Student: The target is an alpha/beta hydrolase from Actinomycetota: MAPHGLQSVFAHSYGGEVASRAVVRGARVEELVLLSVPATSHVEAAADTGVRVVDVRLRFDPVLALARTRQRLQSRRTVTPVYLNRWCLDHGASHREDVWQAEDVARRGRI

The starting minibinder is: QHWRTIPLPGGLSASFRPLRVDGEPVARLVIRDRDSSRPIRHEAEVVVAEPDPDLDRDVPVFTLVFRTPDGRTFALVIDSNQ

A model of the two together, with the target as the first chain:
Amino acid sequence: MAPHGLQSVFAHSYGGEVASRAVVRGARVEELVLLSVPATSHVEAAADTGVRVVDVRLRFDPVLALARTRQRLQSRRTVTPVYLNRWCLDHGASHREDVWQAEDVARRGRI
Amino acid sequence: QHWRTIPLPGGLSASFRPLRVDGEPVARLVIRDRDSSRPIRHEAEVVVAEPDPDLDRDVPVFTLVFRTPDGRTFALVIDSNQ
């Protein structure tokens, strides 16, 4: 049990669905950092709780074909999108330390 | 299954690896000072989430909750296939 709630939740891929459901169910989270997470209705519902969301994505990720749902998620004032300028389909790039430093992800996402 | 590393605020990083012990899914977690790569003391809890029928996945999701000595509490929520 965290005595003051969670400062940050880092969720990757399908872990974003689990983290989002926990936030909707009342988990106390200051920020939710999404690492290549599909924009689902549960993620949108988590954002609607008012938690600050940092949405880290590869710019050239083919799962971005569902652009309408992603754009709807990112239209929220509590959601900060961070796109990485990577050409490869390396889904792990969204949480590699060298990429985070080179792209200044922590500053861009206010993490 | 291989080690994966996620940077954390405050000059830290979290390294984790999912594995199985006696058939049960578990995870190993190490929190390090990013500059020195030295482990730091932390308290950790590992929770395995049941498969989510709405996701049509039969893959465990690990929730790794940990607290650093300065009182900050973090969670990592990861797919065990990653």

Tutor: All the structures and binding outcomes here are predictions from modelled complexes, not measurements.

Student: In the binder, P7 rests against target E97 and W100, V65 grazes target L6, and T73 touches target A2 and L6 while pairing with Q7's backbone. Is binding lost with P7M/V65F/T73R?

Tutor: No, predicted binding improves, and this becomes the working design. M7 keeps the same partners, R73 keeps all but A2, and F65 now packs against L6. The larger ring may bury that leucine better, though no swap is tested alone.

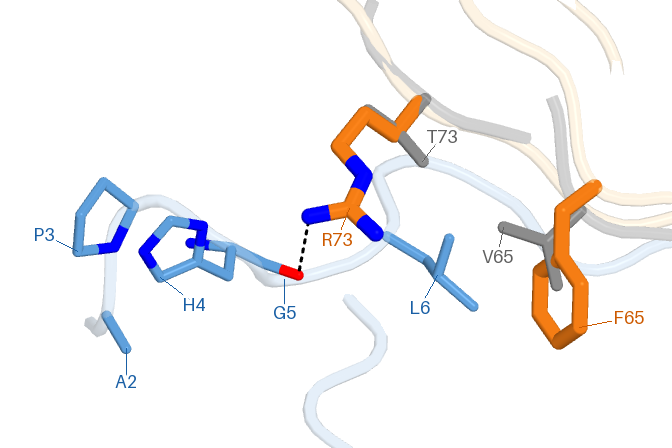
T73R and V65F beside target A2 through L6, with old side chains gray, new ones orange and target residues blue. In every panel, a dashed line is a polar contact in that particular model; some don't hold up in repeat predictions, and the text doesn't count them.

Student: Binder loop residues G10 and D58 have no lasting target contact. How should G10P/D58M rank against the working design?

Tutor: About level in the predictions, so neither swap is kept. Neither new residue engages the target, which probably explains why little changes.

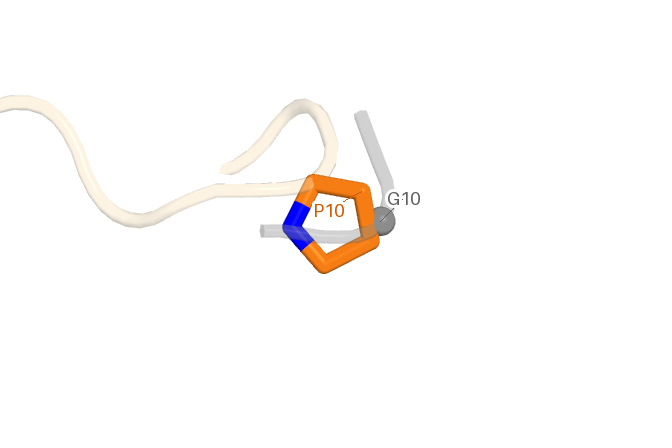
G10P, with no target residue near enough to draw.

Student: Binder V48 makes no stable contact, V61 touches target V18, and Q82 brushes target H12. Does V48I/V61I/Q82S reduce affinity?

Tutor: No, predicted affinity is about the same, and the working design stays. I61 still meets V18, S82 settles against H12, and I48 remains unengaged. These modest changes seem to leave the packing much as it was.

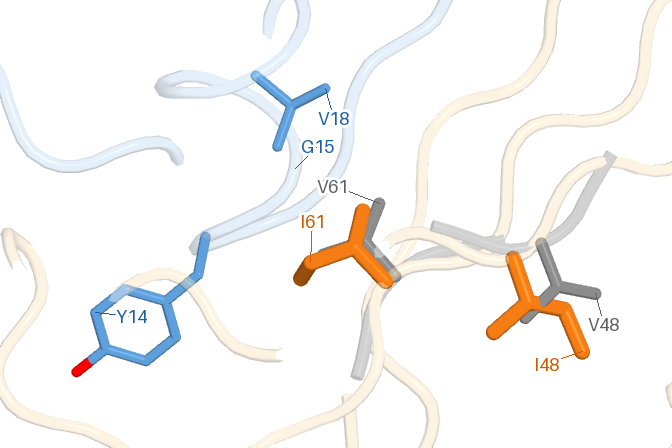
V61I and V48I, shown with target Y14, G15 and V18.

Student: Binder F74, in strand 6, lies against target Q7 and S8. Is binding lost with G10P/F74H, which also replaces the unengaged glycine?

Tutor: No, it's predicted to be preserved, though the variant isn't adopted. H74 touches only Q7, and P10 finds no partner. A smaller, more polar ring appears tolerable in this setting.

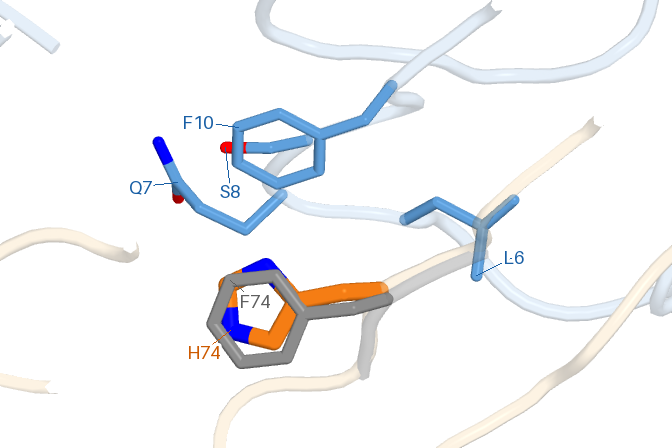
F74H near target L6, Q7, S8 and F10.

Student: Binder R4 leans on target H95, while A75 touches target V9 and forms backbone hydrogen bonds with S8 and F10. Where should R4E/A75L rank?

Tutor: Below the working design in predicted binding. The binder can't be placed reliably, so contacts offer no explanation. The charge reversal or leucine's bulk could be responsible.

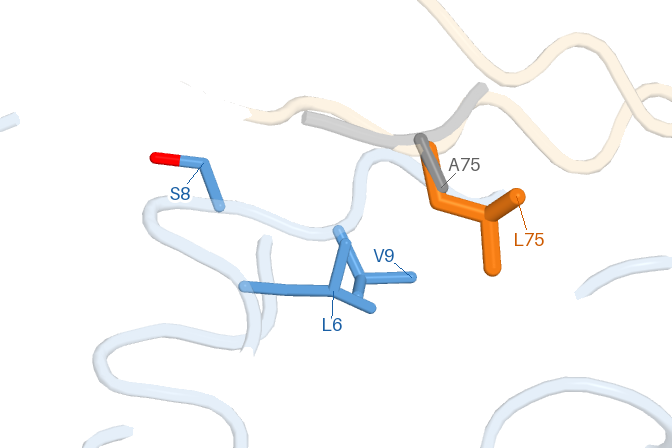
A75L with target L6, S8 and V9.

Student: Binder L55 touches target E17, R73 meets target L6 and Q7, and F74 meets target Q7 and S8. Does L55A/R73K/F74W reduce affinity?

Tutor: Yes, computed affinity falls. K73 keeps the backbone pairing and W74 reaches target S8 and F10, but A55 loses E17. Shortening the leucine may cost more than the new contacts repay, although the three effects can't be separated.

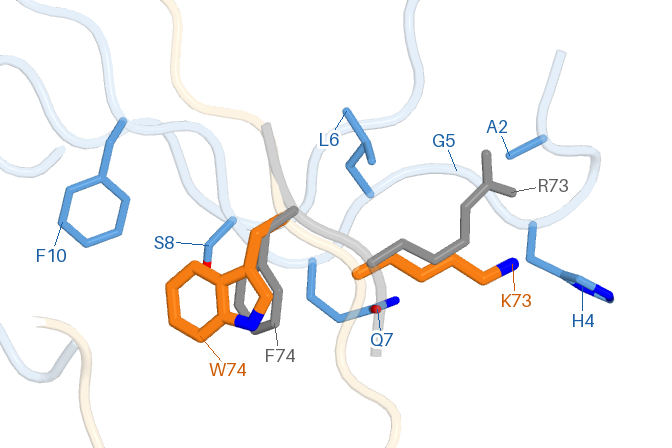
R73K and F74W along target L6, Q7, S8 and F10.

Student: Is binding lost with V61I/A75Y/Q82T? The old residues sit at target V18, the S8 to F10 strand and, loosely, H12, respectively.

Tutor: Yes, predicted binding declines sharply, and there is no trustworthy pose to inspect. Since V61I was tolerated earlier, suspicion falls on the other swaps, particularly a bulky tyrosine where the two backbones pair.

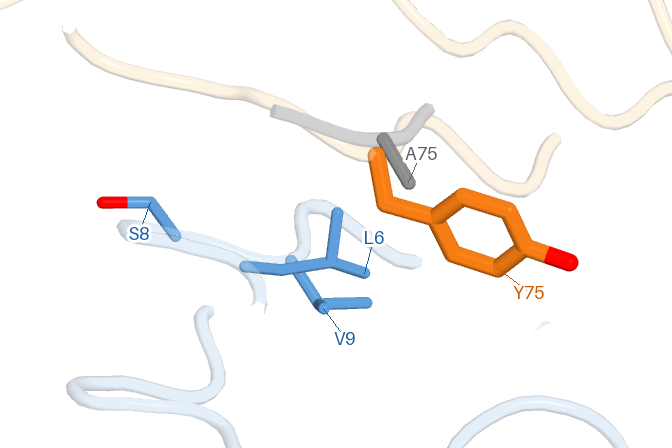
A75Y beside target L6, S8 and V9.

Student: Binder F65 and R73 both touch target L6, and A75 touches target V9. How should F65H/R73K/A75L rank?

Tutor: The predictions put it below the working design. Neither H65 nor K73 holds L6, while L75 keeps its backbone bonds and adds target Q7. Uncovering L6 is a plausible cost. So is crowding at 75, since each variant enlarging that alanine has fared worse.

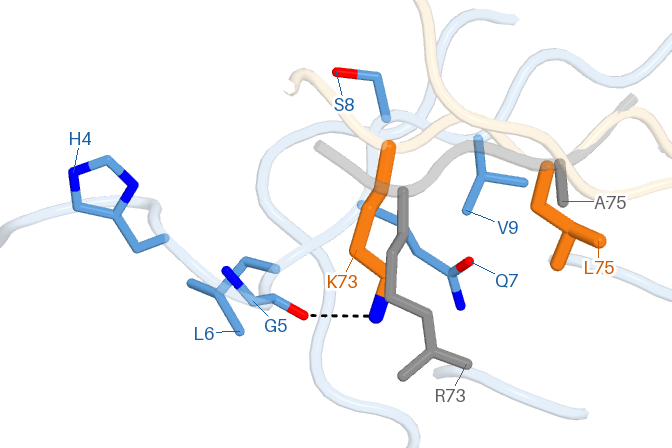
R73K and A75L alongside target H4 through V9.

Student: Binder V61 sits on target V18, and I78 and Q82 only skim target H12. Does V61I/I78L/Q82S reduce affinity?

Tutor: No, it raises predicted affinity and becomes the working design. I61 spans target Y14 and V18, and S82 hydrogen-bonds to target H12 and makes a backbone hydrogen bond with H95. The similar variant with V48I instead of I78L was level, so L78 may help its neighbours settle, though its own contact remains faint.

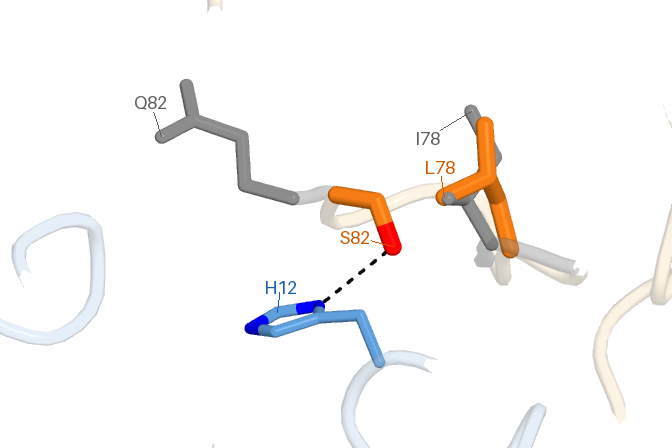
Q82S and I78L around target H12.

Student: In binder strand 1, M7 touches target E97 and W100, and P9 touches target I111. Is binding lost with M7P/P9S?

Tutor: No, the model predicts a gain, and both swaps join the working design. The restored P7 contacts target H95, R96, E97 and W100. S9 touches target F10 and I111 and hydrogen-bonds to E31, while binder S13 and R34 pick up target E97. Serine's hydroxyl suits a carboxylate, and relocating the proline may seat the whole strand better.

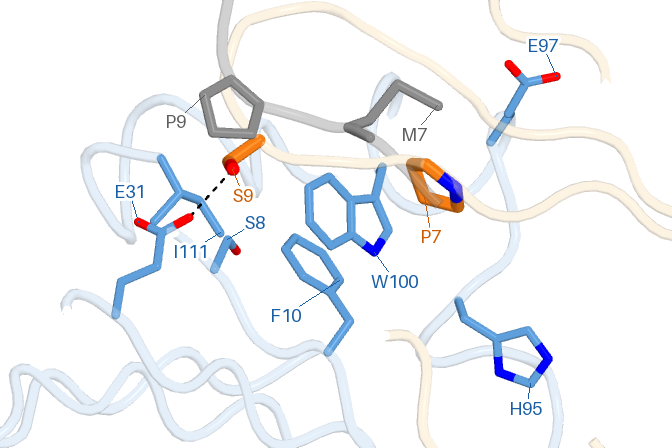
M7P and P9S among target F10, E31, H95, E97, W100 and I111.

Student: Binder P51 and S80 lack stable contacts, while F74 now rests on target S8 and F10. How should P51Y/F74H/S80P rank?

Tutor: Far below the working design, as modelled. H74 hydrogen-bonds to S8 but leaves F10, and Y51 and P80 find no partners. F74H was tolerated when F74 wasn't touching F10, so aromatic packing may now matter. Changing the loop prolines could also strain the binder.

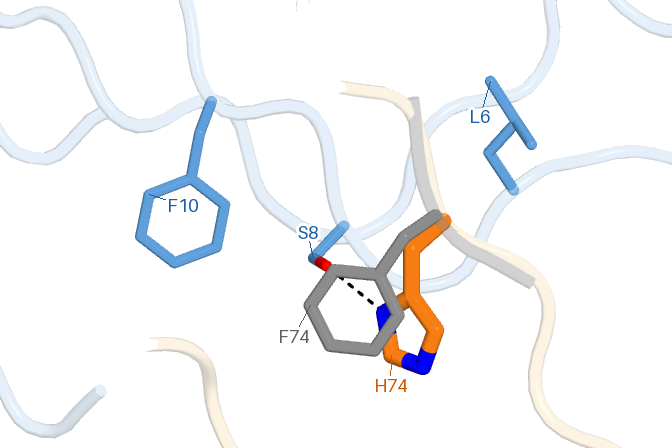
F74H with target L6, S8 and F10.

Student: Binder I6 touches target H95, S9 engages target F10, E31 and I111, and G10 now grazes I111. Does I6L/S9A/G10P reduce affinity?

Tutor: Yes, expected affinity drops greatly. L6 adds target F10 and L35, but A9 and P10 hold nothing, and binder S13 and R32 lose their bonds to target E97. Extra hydrophobic contact apparently can't make up for those polar links.

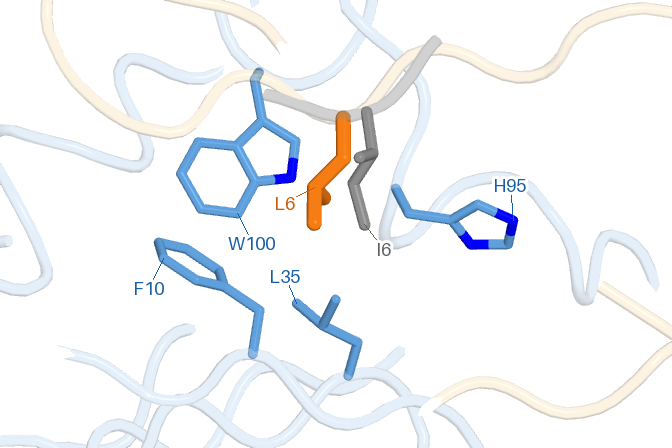
I6L amid target F10, L35, H95 and W100.

Student: Is binding lost with S9A/G10P/F74H? That replaces the serine bonded to target E31, the glycine near target I111 and the ring on target S8 and F10.

Tutor: Yes, modelled binding declines steeply. A9 disengages, P10 touches target A106, H74 touches only target Q7, and several links to target E97 vanish. Disruption around binder positions 9 and 10 is a likely contributor.

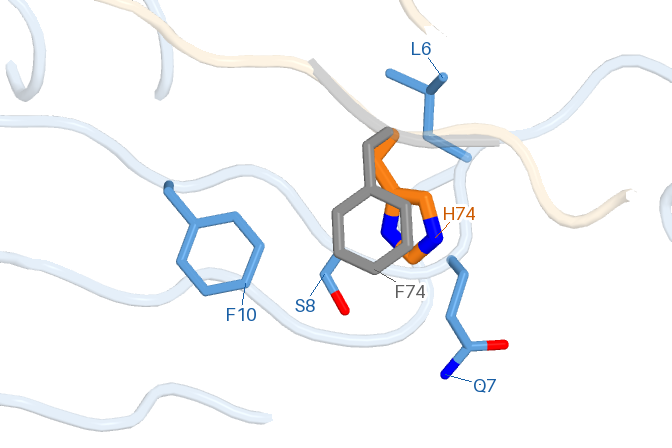
F74H next to target L6, Q7, S8 and F10.

Student: Binder G10 only brushes target I111, and V48 has no regular partner. Where should G10P/V48I rank?

Tutor: Far below the working design in predicted binding. I48 stays unengaged, but P10 meets target A106, and binder S9 loses target F10, E31 and I111. Proline is the likelier cause. It was tolerated when position 9 was also proline, so glycine's flexibility may matter specifically for placing S9.

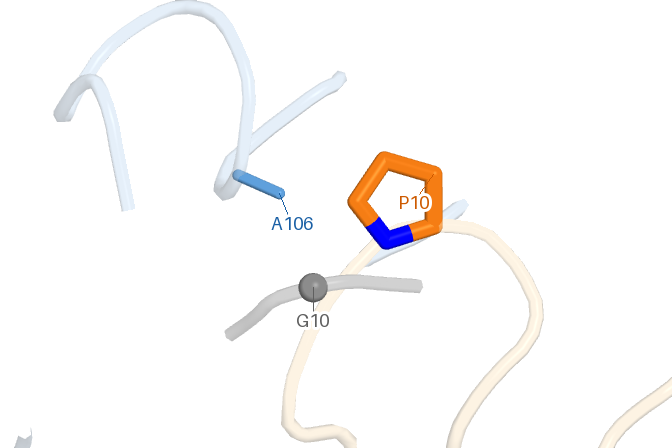
G10P near target A106, with the old binder laid onto the new pose.

Student: Binder D52 forms a salt bridge with target R25, and L76 touches target F10. V77 packs against target A11, G15 and V18 while pairing with the backbone of F10 and H12. Does D52F/L76M/V77A reduce affinity?

Tutor: Yes, the predicted loss is large. F52 trades the salt bridge for contact with V18, M76 scarcely reaches F10, and A77 keeps its backbone bonds but loses V18. Strand pairing seems to need support from side chains, though no single swap can be blamed.

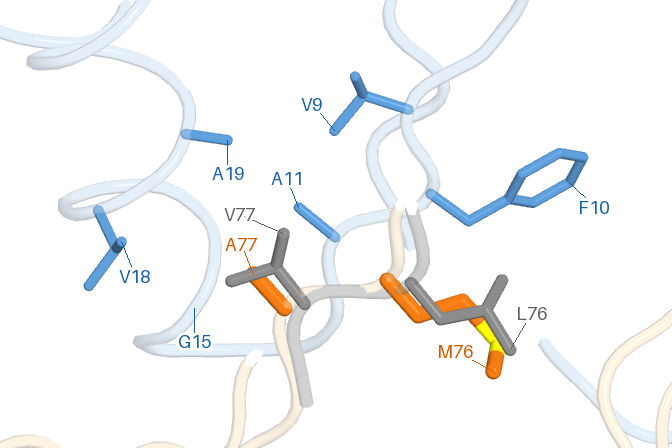
V77A and L76M facing target F10, A11, G15 and V18.

Student: Binder P7 nestles against target H95, R96, E97 and W100. R73 and A75 pair with the target's backbone and touch its L6 and V9, respectively. Is binding lost with P7Y/R73Q/A75I?

Tutor: Yes, computed binding is far weaker. Y7 hydrogen-bonds to target E97 and Q101 but gives up H95 and R96. I75 keeps alanine's contacts, while Q73 and binder F65 both lose L6. Poorer packing at both patches may outweigh the new bonds.

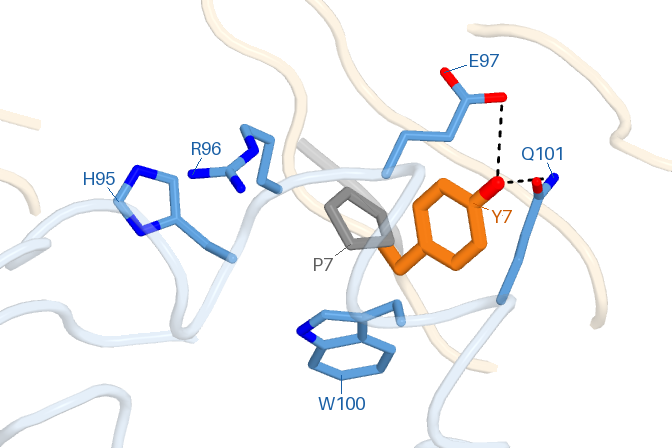
P7Y beside target H95, R96, E97, W100 and Q101.

Student: Which design comes out best overall?

Tutor: The working design reached with M7P/P9S, which is predicted to bind far better than the start. It carries P9S/V61I/V65F/T73R/I78L/Q82S: QHWRTIPLSGGLSASFRPLRVDGEPVARLVIRDRDSSRPIRHEAEVVVAEPDPDLDRDVPIFTLFFRTPDGRRFALVLDSNS

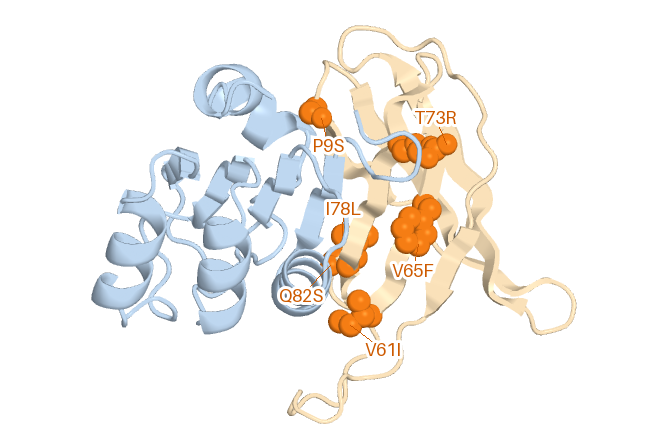
The whole final complex, with the target pale blue, the binder pale orange and side chains that differ from the start as orange spheres.

Student: So what does this target want from a binder?

Tutor: The predictions favor a strand that pairs with the target's backbone from Q7 to H12, through binder R73, A75 and V77. Hydrophobic side chains back it up: F65 on target L6, F74 and L76 on target F10, and I61 and V77 on the target helix around V18. Position 75 appears to prefer something small.

At a second patch, they favor a compact proline at binder position 7, against target H95, R96, E97 and W100, and a small hydrogen-bond donor at 9 for target E31, followed by a flexible glycine. Polar partners complete the interface: binder S13 and R32 for target E97, acidic D52 for target R25, and S82 for target H12.

They argue against bulk at 75, proline at 10 once serine occupies 9, and swaps that strip packing from target L6, F10, E17 or V18. Because every variant combines swaps, these preferences for single positions remain inferences.